Substitutions in a nanobody designed against an AsnC family regulator

The starting design is a 126-residue nanobody that sits across a patch of helix and strand on a bacterial AsnC family transcriptional regulator. All structures and changes in binding described here are computational predictions, with no measurement to confirm them.

Target sequence: MTNKIDSYDHVLLAAIQDDARLSQSELGERANLSTAAVNRRLKQLAKDGVIERYTANINPKSLGYGLTIVAEVKAESERADLLDEMREGFRACRQIQQCYYVTGDCDFVLIFLVQDMDQYVELTRRLFHGNNNVKAFKTLVVMDRVKAGMHVPVDKSGERS

Starting nanobody: EVQLVESGGGVVQPGGSLRLSCAASGFTFRSYLMHWVRQAPGKGPEWVSSIFWDGKLILYADSVKGRFTISRDNSKNTLYLQMNSLRPEDTALYYCARTRFLYIFPDGNFSLPDYSSQGTLVTVSS

Predicted starting complex, target first:
Amino acid sequence: MTNKIDSYDHVLLAAIQDDARLSQSELGERANLSTAAVNRRLKQLAKDGVIERYTANINPKSLGYGLTIVAEVKAESERADLLDEMREGFRACRQIQQCYYVTGDCDFVLIFLVQDMDQYVELTRRLFHGNNNVKAFKTLVVMDRVKAGMHVPVDKSGERS
Amino acid sequence: EVQLVESGGGVVQPGGSLRLSCAASGFTFRSYLMHWVRQAPGKGPEWVSSIFWDGKLILYADSVKGRFTISRDNSKNTLYLQMNSLRPEDTALYYCARTRFLYIFPDGNFSLPDYSSQGTLVTVSS
Repeated sequence: MTNKIDSYDHVLLAAIQDDARLSQSELGERANLSTAAVNRRLKQLAKDGVIERYTANINPKSLGYGLTIVAEVKAESERADLLDEMREGFRACRQIQQCYYVTGDCDFVLIFLVQDMDQYVELTRRLFHGNNNVKAFKTLVVMDRVKAGMHVPVDKSGERS
Repeated sequence: EVQLVESGGGVVQPGGSLRLSCAASGFTFRSYLMHWVRQAPGKGPEWVSSIFWDGKLILYADSVKGRFTISRDNSKNTLYLQMNSLRPEDTALYYCARTRFLYIFPDGNFSLPDYSSQGTLVTVSS
């Protein structure tokens, strides 16, 4: 049996993604649903894994994280065990906000949030210089966080433009 | 064409001061990281200082901290290095460099190969 996301669900998802503190009554007004129907639909969306979790967005500068850095990492070997070790090291590093295994001229793209350049340099010693499977890395310091977020585009009625 | 032209070098006594300038042309100066690098006679290049595009983030080699001040004027496309409390070991050819990204050595110094310039000679002699 297929759980389809309908137009009511799209309204709920769009609203919650913008402000997760909206009450079920407020959501009901927006989606033209009863409070009970909102509750049932949100529970089902969470059960189905469409809603993964609720989190807050924190301003990095407020906690002294004034630098965003993109690192492009090239692996020496594509052996699965060596790549898995790299993944685990990157996954465990709290300053790495995002880590992607990619196609192209590098193997991993990492997004760092760091307090200053000294913190980043020390991380490169542990994560890159201290790993025999890191062939090379290139550091790009972010000049402007033009758009940084994890929002999923949600169209009313499933419309695509 | 891209050009970086250094000036302000000369001969100075220990404890003296000099101000170096680097005039930039042929590129969008405010979009680049700018660096000072020095090369003493018979030695390899040594990174001295870096300044980010907006002038707010500044980095110094340990050997020059507290004595040297890097700055930039994006309206004049010019990079500066104010050198105070000069020592004989500061004697070197000084040149500026630009980058859009960084390669970082294990000792924390940067590799800065984006292009070459002629430099300006600083001699500190007792």

Numbering runs sequentially along each chain, not by an antibody scheme. In the nanobody's CDR3 loop, F101, L102 and Y103 lie along a target strand at K138 and T139. Nanobody I104 nestles against target Y120, V121 and F137, while the backbone of P106 and D107 hydrogen bonds to target R125. Around CDR2, F52, W53 and L57 cover the target's V141, V142, M143 and L67. Nanobody L59 and F110 both meet target M117.

Each variant is made from, and compared with, the best design so far, called the template.

F101L replaces a ring that rests against target K138. The variant is predicted to bind worse. No reliable binding pose emerges, but a flat ring may cover the lysine's hydrocarbon stem better than a branched leucine does.

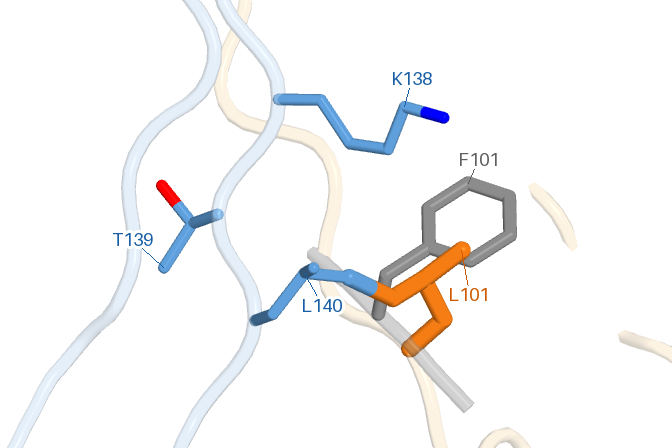
F101L beside target K138, T139 and L140, with the old side chain gray, the new one orange and target residues blue. Here and below, any dashes link polar atoms that lie close in one sampled model; the text goes by what most predictions agree on, which may be fewer bonds.

R100S shortens an arginine that only grazes target M143. Predicted affinity is lower, and the nanobody's placement becomes uncertain. So faint a contact does not explain the loss, though the arginine may help shape CDR3.

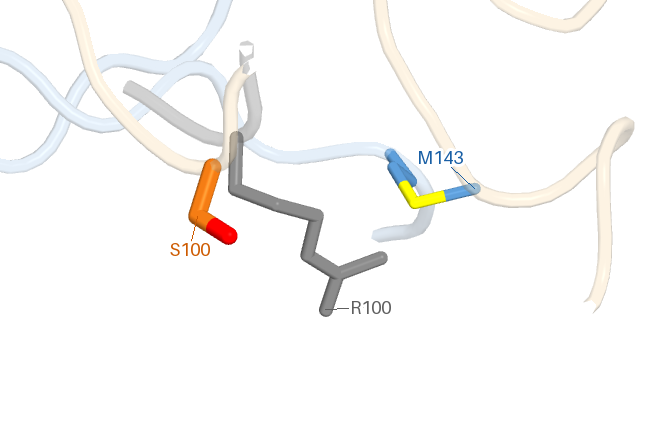
R100S near target M143.

Y103D puts an acid in place of the other ring lying against target K138. The substitution is predicted to be damaging. A salt bridge might seem possible, but no dependable pose supports one, which suggests that aromatic packing matters more here than an opposite charge.

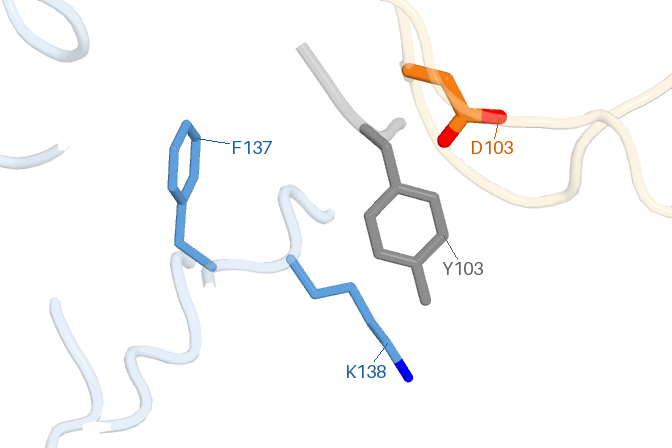
Y103D laid onto the template's pose, with target F137 and K138.

D107E lengthens a residue whose backbone hydrogen bonds to R125, on a target helix. The modelled interface deteriorates, leaving no trustworthy pose. Since the charge is unchanged, aspartate's shorter reach may be what suits this part of the loop.

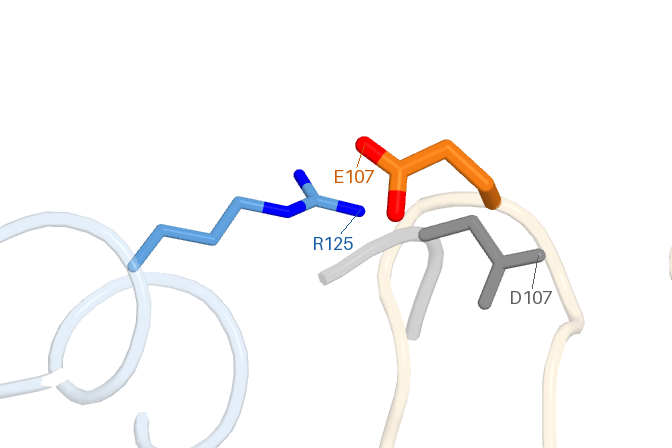
D107E laid onto the template's pose, with target R125.

L102S alters a leucine that leans on target T139 and also pairs with it through a backbone-to-backbone hydrogen bond. This variant is expected to be a weaker binder. Its contacts cannot be assigned reliably, but serine probably offers too little nonpolar surface to support the pairing.

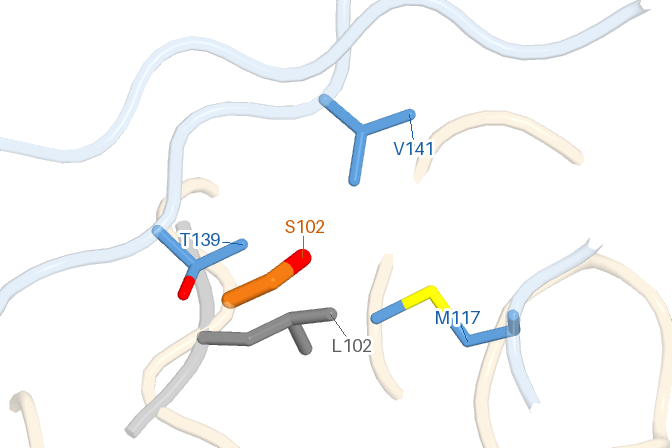
L102S among target M117, T139 and V141.

L57I swaps the leucine touching target L67 for its isomer. Predicted affinity is far higher, and this variant becomes the template. I57 still meets L67, while nanobody F52 gains contact with target M117 and nanobody Y103 with target F137. Branching closer to the backbone may settle CDR2 in a way that seats the wider interface more snugly.

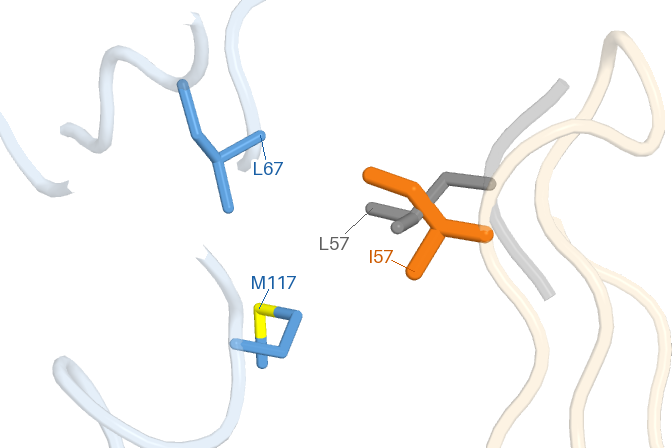
L57I with target L67 and M117.

W53L shrinks the tryptophan that spans target V141, V142 and M143, where the strand runs into a loop. The variant is predicted to bind far worse and has no well-defined pose. Leucine is hydrophobic too, but likely too small to cover this stretch.

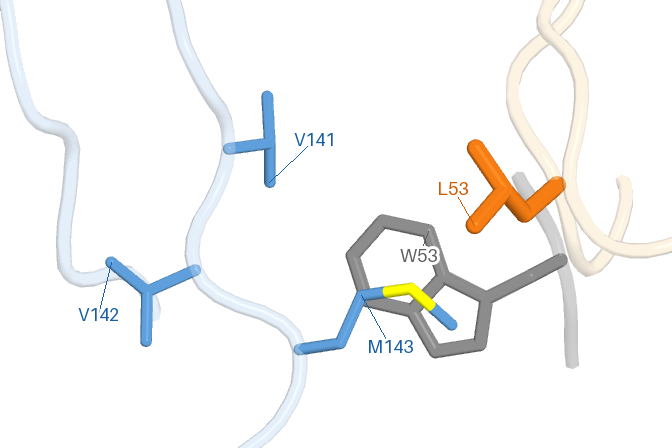
W53L facing target V141, V142 and M143.

F105L removes a ring that just brushes target H129. The modelled interface improves, so the substitution joins L57I in the template. The backbone of L105 now hydrogen bonds to H129. A less bulky side chain may let the loop sit more comfortably against the helix.

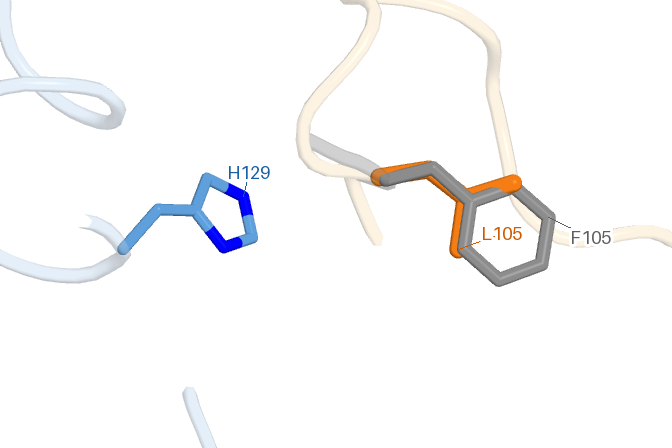
F105L next to target H129.

F101D exchanges the phenylalanine on target K138 for a negative charge. The change is predicted to be severely damaging, and no convincing pose remains. With both leucine and aspartate falling short, the ring itself appears to be what this position needs.

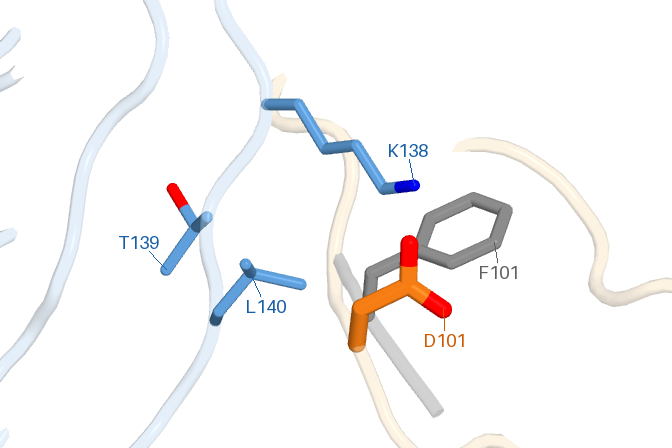
F101D with target K138, T139 and L140.

L102D brings an acid to the position paired with target T139. Predicted affinity is much lower, with the binding arrangement unresolved. As with serine, nonpolar packing is probably lost, and burying a charge beside the strand would add a further cost.

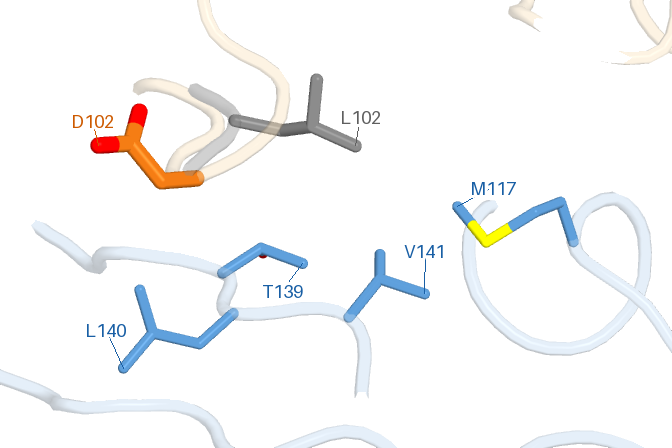
L102D among target M117, T139, L140 and V141.

G108D adds a side chain to a glycine that lightly touches target V121 and R125. The modelled interface deteriorates sharply. The nanobody shifts, bringing its D108 against target F137 and its F110 against target A136, F137 and K138. Meanwhile, nanobody Y103 leaves target K138, and I104 comes away from target Y120 and V121. The new contacts seem a poor trade for the original seating.

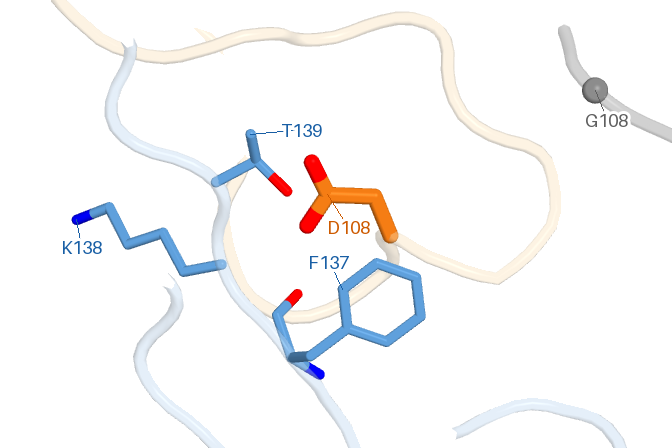
G108D with target F137, K138 and T139, and the template laid onto the new pose.

G108I places a branched hydrophobic residue at that same glycine, near target V121 and R125. The result is expected to be a much weaker binder. I108 finds no stable partner, nanobody Y103 again loses target K138, and the backbones of I104 and L105 lose their hydrogen bonds to target H129. Charged and nonpolar replacements both fare badly, so the loop probably relies on glycine's small size or backbone freedom.

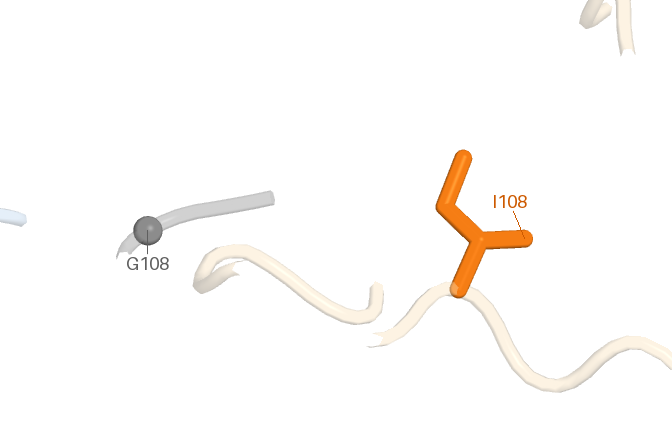
G108I with the template laid onto the new pose and no target residue close enough to draw.

W53L returns, now on the template carrying L105, and again removes the ring lying across target V141, V142 and M143. It is predicted to bind worse. This time there is a pose to inspect, in which L53 reaches only M143. Nanobody F52 trades target M117 for M143, and I57 loses target L67, suggesting that tryptophan also keeps its neighbours in position.

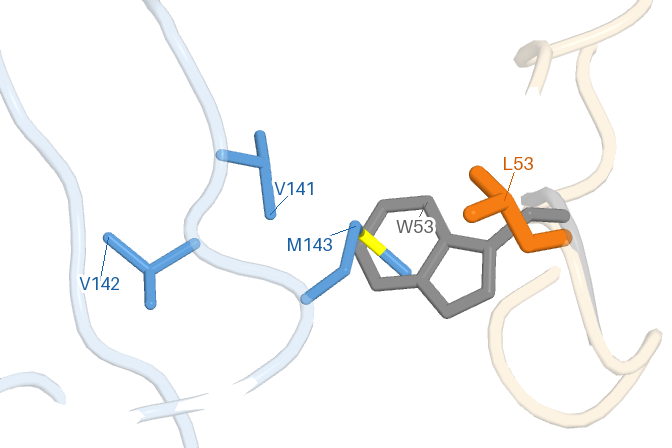
W53L alongside target V141, V142 and M143.

W53I tries a differently branched side chain in place of the tryptophan on the same three target residues. Predicted affinity is lower. I53 keeps only target M143, and nanobody I57 again parts from target L67. Neither aliphatic shape seems able to stand in for the broad indole ring.

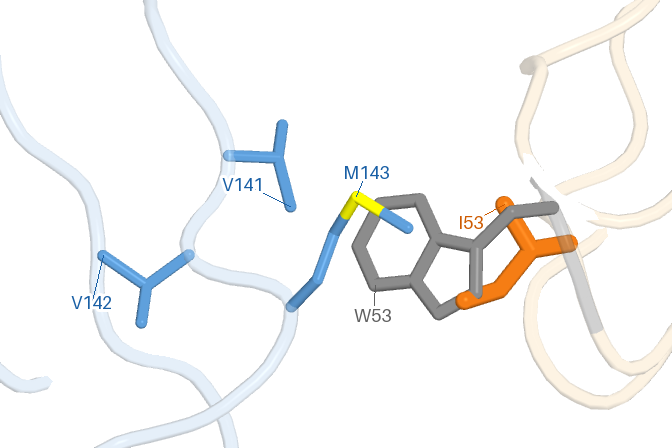
W53I facing target V141, V142 and M143.

L105N puts a polar amide at the position whose backbone bonds to target H129. The substitution is predicted to be tolerated, with essentially no change, and the template keeps leucine. N105 only skims H129, so that hydrogen bond is unlikely to explain leucine's advantage over phenylalanine. Reduced bulk fits both results better.

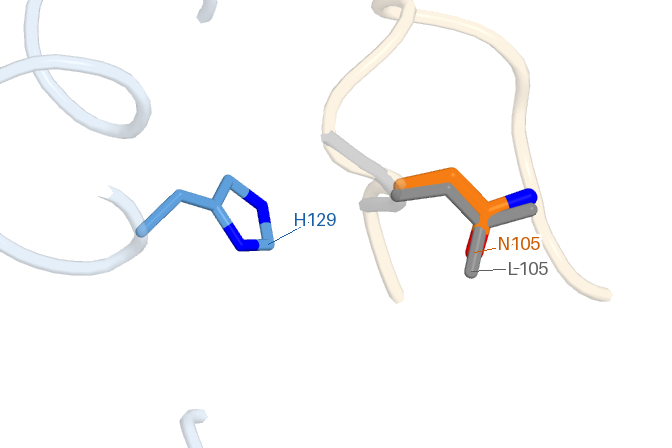
L105N next to target H129.

L102F enlarges the leucine on target T139 to an aromatic ring. The change is predicted to be advantageous and is carried into the template. F102 keeps both the packing and the backbone pairing with T139, and also reaches target M117 and V141. Nanobody L105 loses its hydrogen bond to target H129, but filling the hydrophobic space between helix and strand apparently outweighs that.

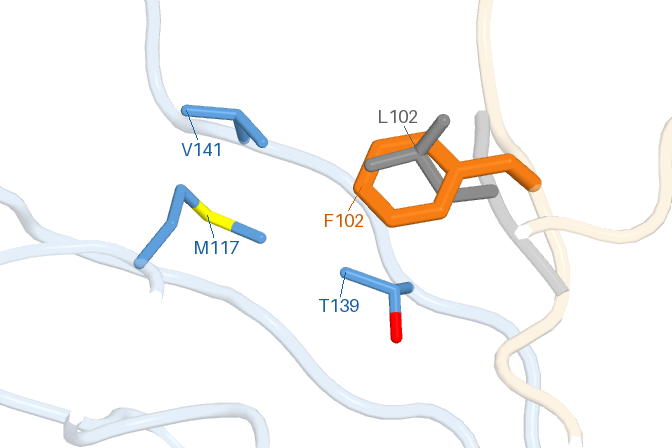
L102F among target M117, T139 and V141.

D107Y introduces a large ring where the nanobody's backbone bonds to target R125. The variant is predicted to bind far worse and cannot be placed with confidence. A backbone contact alone does not explain why both glutamate and tyrosine fare poorly, but aspartate may stabilise the local turn that presents it.

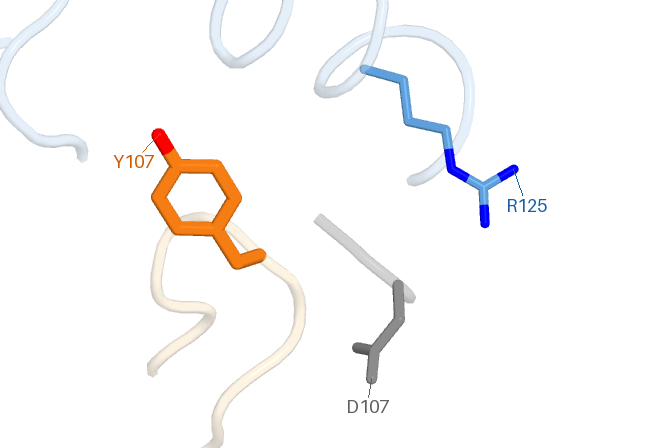
D107Y laid onto the template's pose, with target R125.

The best design in the series is L57I+L102F+F105L. Its interface is modelled with confidence, and it is predicted to bind far better than the starting nanobody.

Final nanobody: EVQLVESGGGVVQPGGSLRLSCAASGFTFRSYLMHWVRQAPGKGPEWVSSIFWDGKIILYADSVKGRFTISRDNSKNTLYLQMNSLRPEDTALYYCARTRFFYILPDGNFSLPDYSSQGTLVTVSS

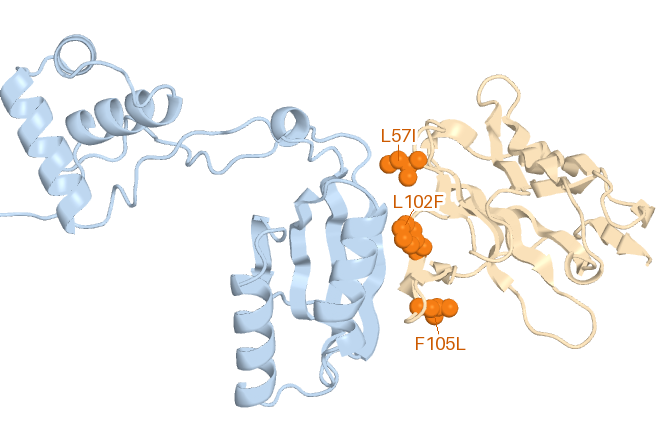
The whole final complex, with the target pale blue, the nanobody pale orange and the substituted side chains I57, F102 and L105 as orange spheres.

Against this target, the predictions favor broad hydrophobic coverage supported by backbone hydrogen bonds. On the nanobody, that means aromatic rings at 101 and 103 against target K138, and a phenylalanine at 102 that pairs with target T139 while reaching M117 and V141. In CDR2, they favor tryptophan at 53 across target V141 to M143 and isoleucine at 57 against target L67. Nanobody F52, L59, I104, P106 and F110 also carry the modelled interface, though no variant tests them.

The predictions also favor keeping nanobody R100, D107 and G108, possibly for the shape they give CDR3, while position 105 accepts leucine or asparagine. They argue against shrinking the rings at 53, 101 and 103, making 102 polar, adding a side chain at 108, or giving up aromatic packing for an acid just because a target lysine is nearby.